Designing a minibinder against a Saccharopolyspora helix-turn-helix protein

The starting design was a 64-residue minibinder that laid two helices against its target, a helix-turn-helix domain-containing protein from Saccharopolyspora.

Target sequence: MGVFVVCGDQRISAQRFRLLCGQRGYSYPDLARDLRKRGIVVTRSGIAELGRSPDSPVPHYAAELARVLKSSVGYLVGRDPQFLGKRFRDLYRERGCSLAALAEQLQRCRQVKVSVQYLQQLACCRNTNPRAEIVDGLAVLLATTPEYLNGCEDRPCRLGGSGRAAESGYGPVLG

Starting design: MTEEELEKIFDPFLAFEHRLDRLMREKGASEEEIDEVMKELYKIFDEFDKMLIEVRKKRREAQQ

Structure prediction before any mutation:
């Protein structure tokens, strides 16, 4: 009996790797080039395999790969979460919310005090490890989940385990 | 300006911000020095936010 190991300690998550590349606008040739500038022997096809194979072995250059992608080996192997600024930007822009309004709402509705500059750092992917209560608050305010914002889930909202999704209109905030 | 055109400008801007942050740290800039520079970039970021929010709002309204 074989079991595929996904997000195990010794494997790269192709999904997380692809999300990081998309977040930073990296092509595989550009990523390979940046790694080679750091002294890593790597080919474009080797990099592409990380994005294609569901559980590639952790390469010897994983630490430098993570550094170039402004991430961590722990995120790449599925152990640690990482906040995805692109998902955050897409959500608040689609809802028409400014970062100033979000900062105000976090304080008023969630008792979480953050500056607009702090939210800008999240949106620009400059800060990738906000505290859990900030991610929780943003998830509620943006009608999404902490798992989506942290790259652990691909669906932007959770409908629960039962078959009854809340009917739209003025449905309650699901939290 | 269309949503697609704005996004094509935003991606290079964000990449520039990341590279500037890295370069300043490599040259030994303090967090305070970096924050001062980023403060100016955040003003540009805010303008992108406003434009993208407005263009998306107009598109949604036109589709009604």
């Amino acid at each position: 009996m074989g079991v595929f190991v996904v997000c195990g300690d010794q494997r790269i998550s192709a999904q997380r790797f692809r999300l990081l590349c998309g977040q930073r606008g990296y092509s595989y040739p550009d990523l390979a080039r940046d790694l080679r500038k750091r002294g890593i022997v790597v080919t474009r096809s080797g990099i592409a395999e990380l994005g294609r194979s569901p559980d590639s072995p952790v390469p010897h250059y994983a630490a430098e790969l993570a550094r170039v992608l402004k991430s961590s080996v722990g995120y790449l192997v599925g152990r640690d979460p990482q906040f995805l600024g692109k998902r955050f930007r897409d959500l608040y822009r689609e809802r028409g919310c400014s970062l100033a309004a979000l900062a105000e709402q976090l304080q008023r509705c969630r008792q979480v005090k953050v500056s607009v500059q702090y939210l800008q750092q999240l949106a620009c992917c400059r800060n990738t490890n906000p505290r859990a209560e900030i991610v929780d608050g943003l998830a509620v305010l943006l009608a999404t989940t902490p798992e989506y914002l942290n790259g652990c889930e691909d669906r932007p909202c959770r409908l629960g385990g039962s078959g009854r999704a809340a009917e739209s209109g003025y449905g309650p905030v699901l939290g | 300006m269309t949503e697609e055109e704005l996004e094509k400008i935003f991606d290079p801007f964000l990449a520039f911000e990341h590279r500037l942050d890295r370069l300043m740290r490599e040259k030994g800039a303090s967090e305070e020095e970096i924050d001062e520079v980023m403060k100016e970039l955040y003003k540009i970021f805010d303008e992108f936010d406003k434009m993208l929010i407005e263009v998306r709002k107009k598109r949604r309204e036109a589709q009604q």

On binder helix 1, F10 rested against target R89, L14 against target C124, and H18 against target R24 and C125, while D21 formed salt bridges with target K70 and R126. On helix 2, Y42 and F45 covered the area around target Q120 and C124. Farther along, binder D49, L52, I53 and R56 surrounded target R93, and binder R56 and R60 paired with target E94.

All structures and effects described here were computed, and none was confirmed by experiment. Each mutant was made from, and compared with, the working design, meaning the best one up to that point.

1. With I34→D/I53→L, both in helix 2, the modelled interface deteriorated sharply. Binder I34 had only grazed target R126, whereas I53 had rested against target R93 and G96. The mutant could not be placed reliably on the target, and the failure could not be assigned to either substitution.

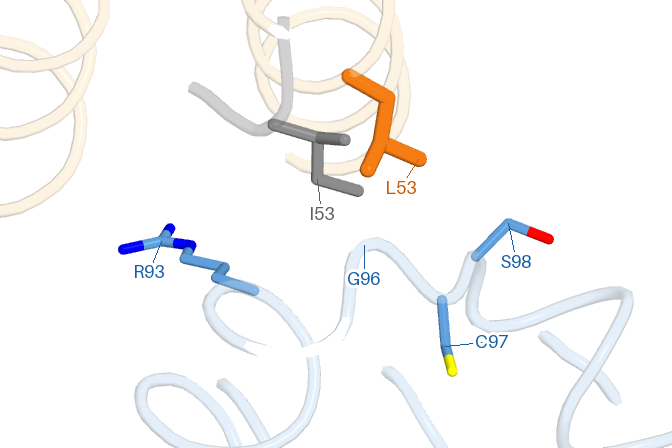
I53→L, with the old side chain in gray, the new one in orange, and target R93, G96, C97 and S98 in blue. Dashes in these pictures mark polar contacts in a single prediction; the text goes by what most predictions agree on, which may be fewer bonds.

2. L52→K, in helix 2, had a strongly negative predicted effect. The leucine had lain against target R93, and with lysine no dependable binding mode emerged. A positive charge beside that arginine probably replaced nonpolar contact with repulsion.

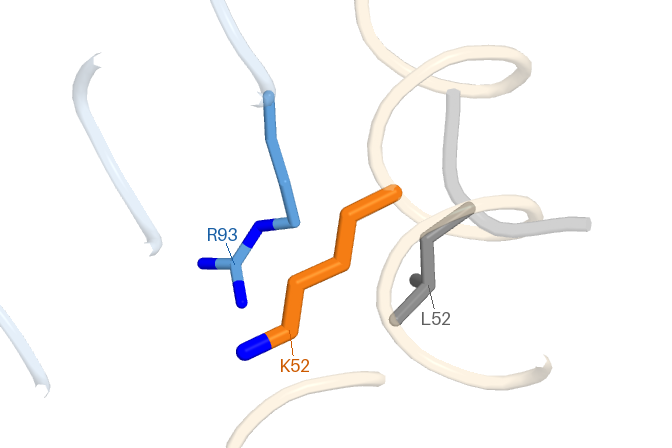
L52→K beside target R93.

3. D46→S left the modelled interface essentially unchanged and was not kept. Serine made a hydrogen bond from helix 2 to target Q120, as aspartate had, which suggests that this contact did not need a negative charge.

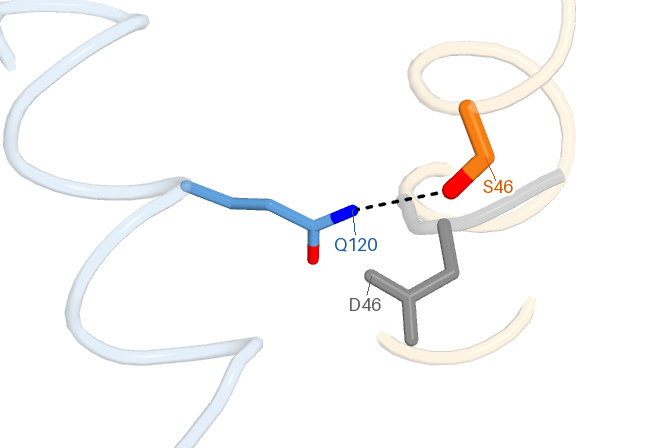
D46→S beside target Q120.

4. For D21→I, in helix 1, the predicted effect was severely negative. Isoleucine could not replace the aspartate's salt bridges to target K70 and R126, and the binder's placement became uncertain. This basic patch appeared to need an opposing charge.

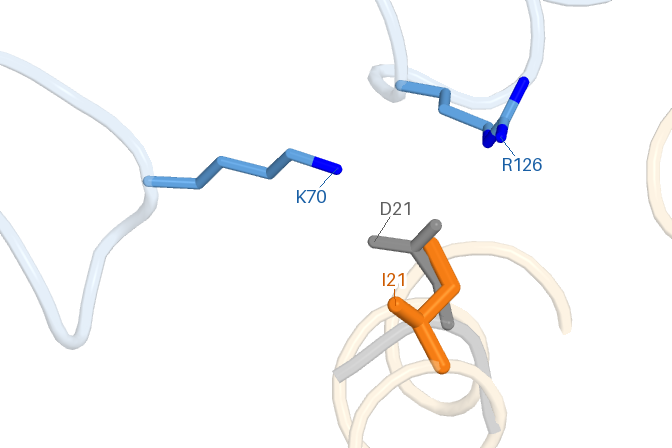
D21→I, overlaid on the earlier pose, with target K70 and R126.

5. D49→A made the modelled interface deteriorate greatly. From helix 2, the aspartate had touched and hydrogen-bonded to target Y92 while forming a salt bridge with target R93. Alanine can make neither polar interaction, which probably explains why no convincing complex was predicted.

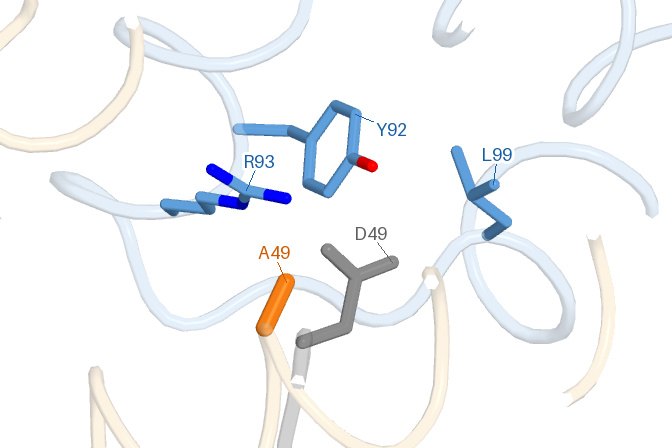
D49→A, overlaid on the earlier pose, with target Y92, R93 and L99.

6. The predicted effect of L14→M, in helix 1, was strongly negative. Both side chains lay against target C124, so the contacts did not explain the loss.

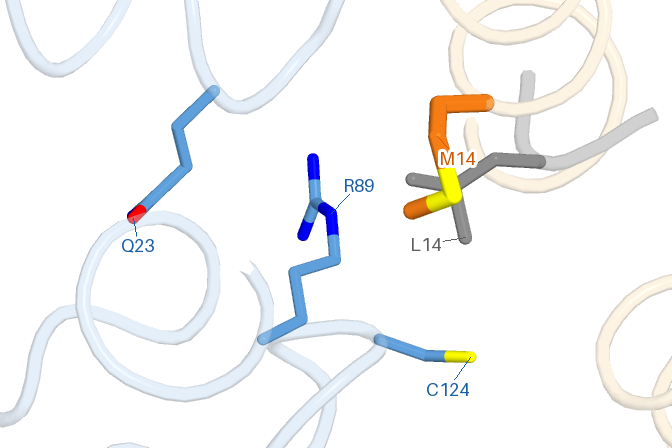
L14→M among target Q23, R89 and C124.

7. With F45→D the modelled interface improved, and this mutant became the working design. The helix 2 phenylalanine had contacted target R89, Q120, A123 and C124, whereas aspartate only brushed C124. Elsewhere, binder R19 gained contact with target G25, and binder R22 a hydrogen bond to the backbone of target R24. Removing the ring may have let helix 1 settle more closely, and an acid may suit the nearby target arginines.

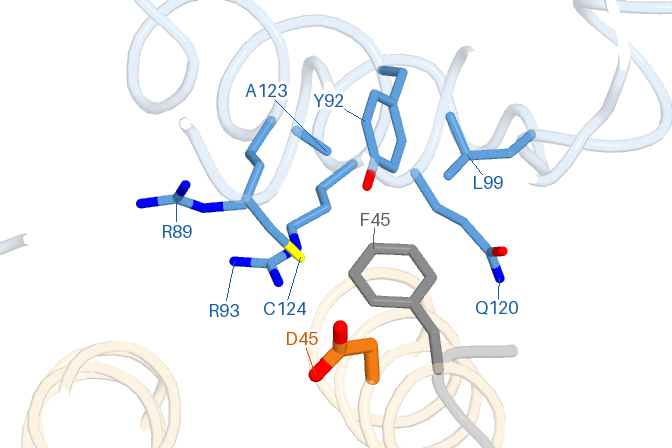
F45→D with surrounding target residues, including R89, R93, Q120 and C124.

8. E17→L/I53→L had a large negative predicted effect. Binder E17, in helix 1, had been at the edge of target C124, and I53 against target R93 and G96, but the mutant had no reliable placement. Its overlap with mutant 1 casts suspicion on leucine at position 53, although that substitution was never tested alone.

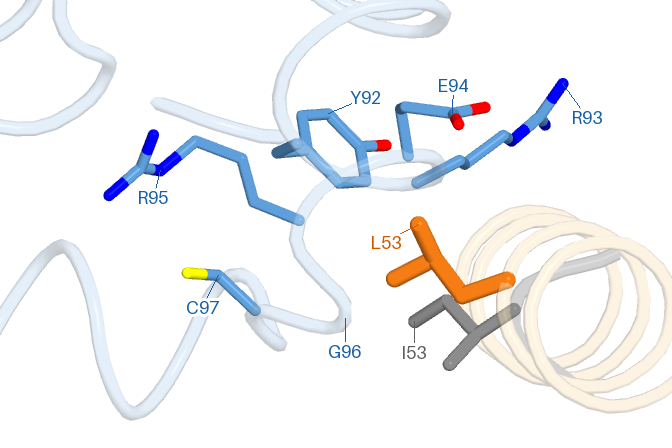
I53→L, overlaid on the earlier pose, with target Y92 through C97.

9. A15→L/Q64→P was neutral in its predicted effect and was not carried forward. In helix 1, A15 had skimmed target G22 through G25. The binder moved, and L15 met target Y26 and D30 and made a main-chain hydrogen bond to the backbone of target R24. Losses, including binder L14's contact with target C124, may have offset these gains. The binder's terminal position 64 had no lasting contact in either form.

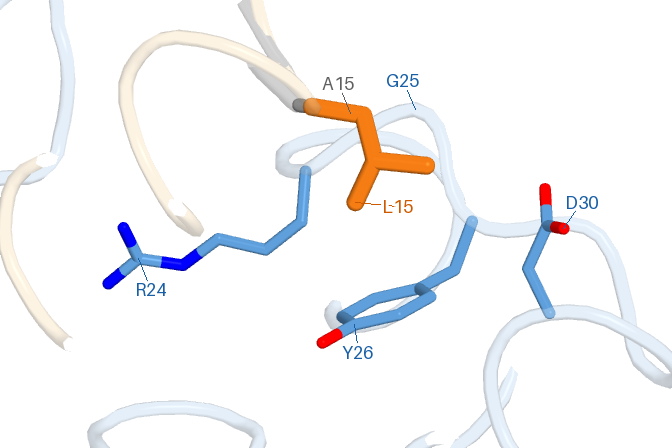
A15→L with target R24, G25, Y26 and D30, the old binder overlaid on the new pose.

10. After R22→I, the modelled interface deteriorated severely. The helix 1 arginine had hydrogen-bonded to the backbone of target R24 and G25, and had both touched and hydrogen-bonded to target Y26. The mutant could not be positioned with confidence, plausibly because isoleucine lacks the reach and side-chain donors for this network.

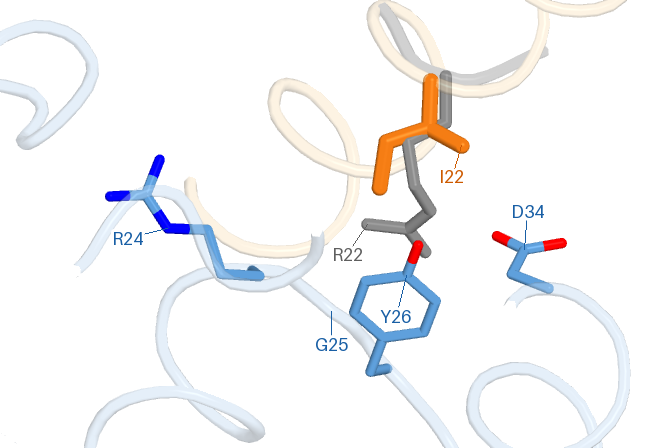
R22→I, overlaid on the earlier pose, with target R24, G25, Y26 and D34.

11. For A15→Y/D46→Y, the predicted effect was strongly negative. Binder Y15 lay against target R24 and G25, while position 46 exchanged its hydrogen bond to target Q120 for contact with target L99 and V116. The binder was displaced, separating its F10 from target R89 and breaking the hydrogen bond from its H18 to target R24. Either bulky ring could have forced the move.

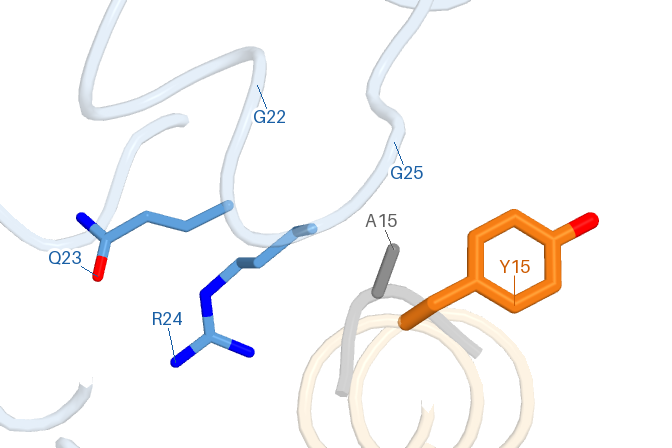
A15→Y beside target G22, Q23, R24 and G25.

12. Y42→L caused a steep deterioration of the modelled interface. The helix 2 tyrosine had spanned target Q120, C124 and R126 and hydrogen-bonded to the last of these. Leucine gave no trustworthy complex, suggesting that the broad ring, its hydroxyl or both were needed.

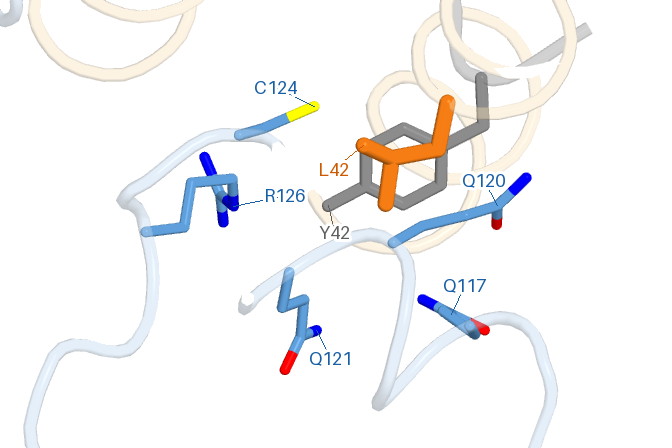
Y42→L, overlaid on the earlier pose, with target Q117, Q120, Q121, C124 and R126.

13. R19→Y/D35→F had a heavily negative predicted effect. In helix 1, position 19 lost its contact with target G25. In helix 2, D35 had no persistent partner in the working design, and F35 only grazed target Q121. The binder again changed position, losing the contact of its F10 with target R89 and the hydrogen bond of its H18 to target R24. Neither substitution could be singled out.

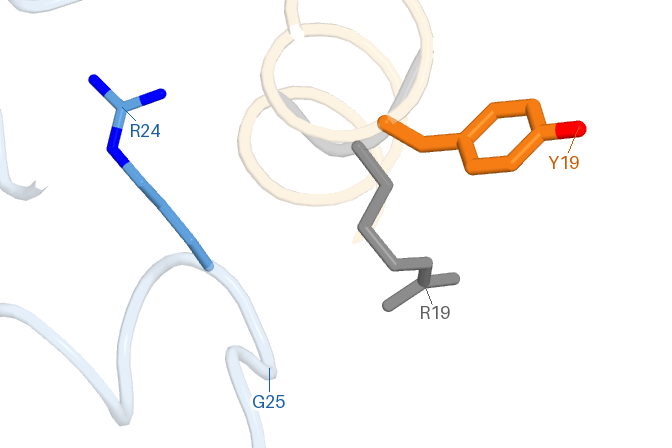
R19→Y beside target R24 and G25.

14. With E17→M, the modelled interface deteriorated greatly. Methionine made fuller contact with target C124 than glutamate had, and other helix 1 contacts appeared. In helix 2, however, D49 no longer lay against target Y92, nor I53 against target R93. Gains on one helix may have come at the other's expense.

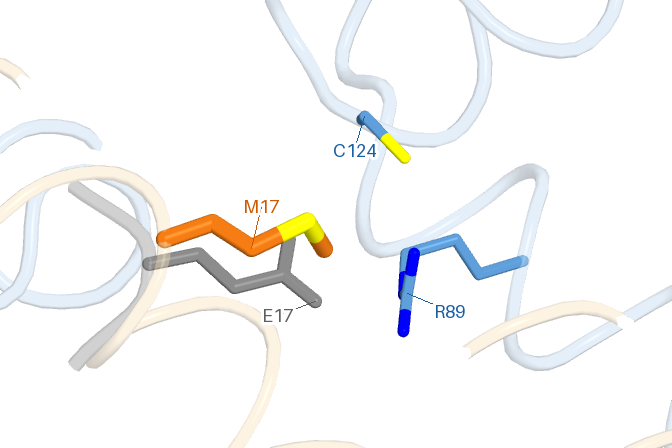
E17→M with target R89 and C124.

15. The predicted effect of F10→Y/R19→H, both in helix 1, was negative. Tyrosine preserved the contact with target R89, but histidine did not hold the one with target G25. Binder H18 and Y42 also lost packing against target R126. Replacing R19 may have been costly both here and in mutant 13, but it was never changed alone.

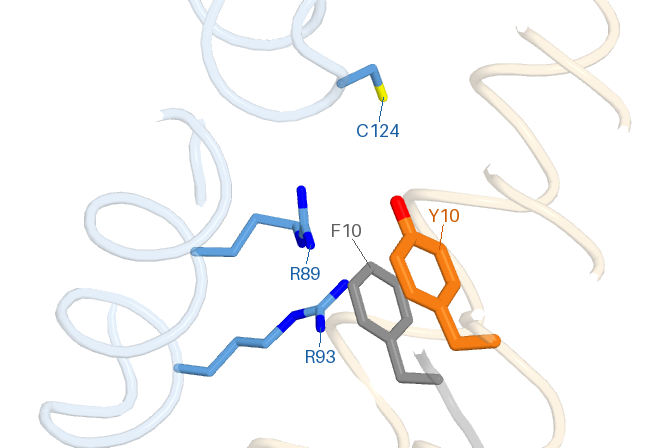
F10→Y with target R89, R93 and C124.

16. E17→M/L52→F improved the modelled interface, and both substitutions entered the working design. Binder M17 reached target C124 and R126, F52 took over leucine's contact with target R93, and D45 gained a salt bridge to that arginine and closer contact with target C124. Only F52 distinguished this design from mutant 14, so it made the difference when M17 was present. Its flat ring may have steadied helix 2 against the arginine. Whether F52 would have helped without M17 remained unknown.

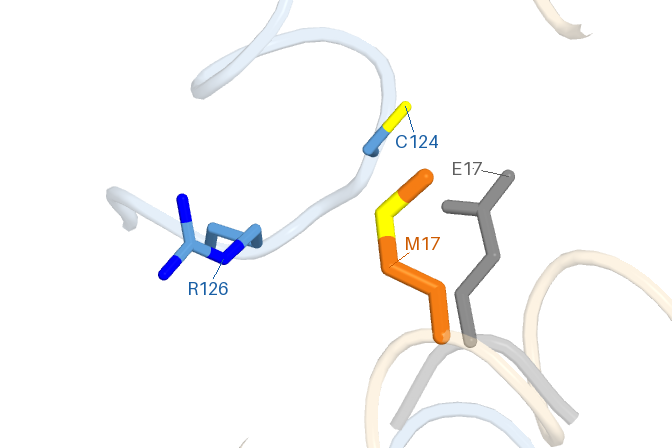
E17→M with target C124 and R126.

17. With R22→E/I53→V, the modelled interface deteriorated. Binder E22 formed a salt bridge with target K70 in place of arginine's hydrogen bonds to target R24, G25 and Y26, and binder E26 lost its pairing with target K37. Valine kept the contacts with target R93 and G96. This pattern points toward position 22, though valine's share was not isolated.

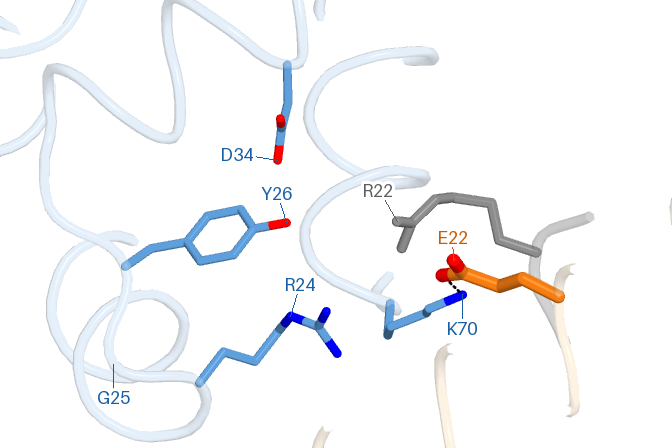
R22→E with target R24, G25, Y26, D34 and K70.

18. F52→H had a negative predicted effect. Histidine stayed against target R93 and added a hydrogen bond to it, but the arginine traded its salt bridge with binder D45 for one with binder E7. A nonpolar surface at position 52 seemed more useful than an extra polar bond, consistent with the earlier lysine result.

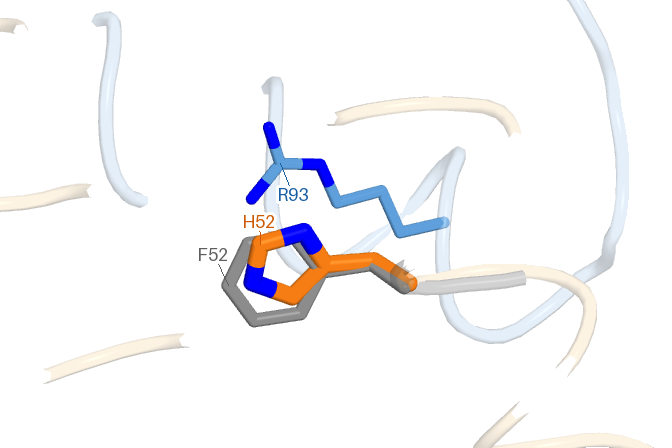
F52→H beside target R93.

19. H18→S made the modelled interface deteriorate. From helix 1, histidine had nestled among target Q23, R24, C125 and R126, hydrogen-bonding to target R24 and the backbone of target C124. Serine retained only a contact with target R24, and binder M17 lost touch with target R126. The small side chain was probably too short to join these two stretches of the target.

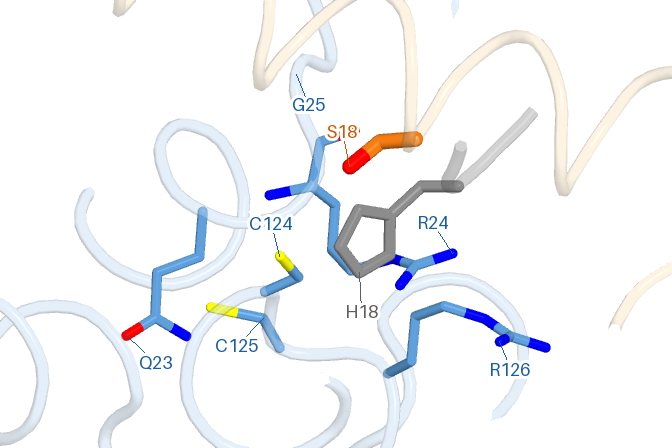
H18→S among target Q23, R24, G25, C124, C125 and R126.

The best design overall was mutant 16, which carried E17→M/F45→D/L52→F relative to the start. Its modelled interface was greatly improved over the starting one and was predicted with confidence.

Final design: MTEEELEKIFDPFLAFMHRLDRLMREKGASEEEIDEVMKELYKIDDEFDKMFIEVRKKRREAQQ

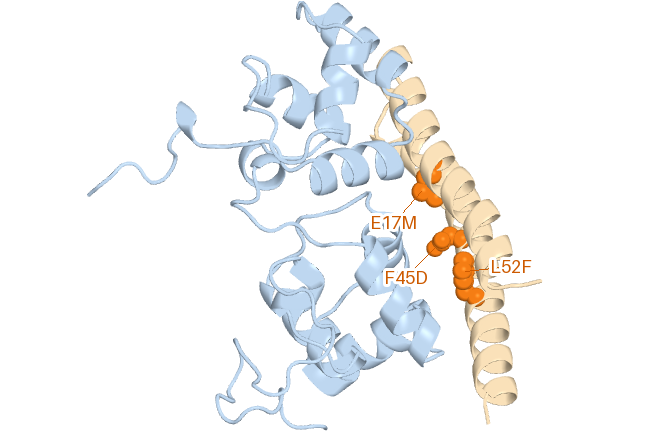
The final complex, with the target in pale blue, the binder in pale orange, and the side chains that differ from the start as orange spheres.

Taken together, the predictions favored a binder that surrounded target R93 with both acidic and nonpolar side chains. Binder D49 was central and also engaged target Y92, while aspartate did better than phenylalanine at position 45. Position 52 favored a hydrophobic residue, with phenylalanine alongside M17 the best combination seen. Binder I53 completed this patch, next to R56, R59 and R60, which paired with target E94 but were never varied.

Around target R24 through Y26 and C124 through R126, the predictions favored binder side chains with specific polar interactions: histidine at 18, an acid at 21, arginine at 22 and tyrosine at 42. Binder position 46 accepted either aspartate or serine as a small hydrogen-bond partner for target Q120.

The predictions argued against aliphatic replacements at binder positions 21, 22, 42 and 49, lysine or histidine at 52, methionine at 14, and methionine at 17 without F52. Leucine at 53, replacement of R19 and added aromatic bulk at 15, 35 or 46 were also suspect, though seen only in paired substitutions. New contacts were not enough on their own, and tended to be favored only when both helices kept their hold on the target.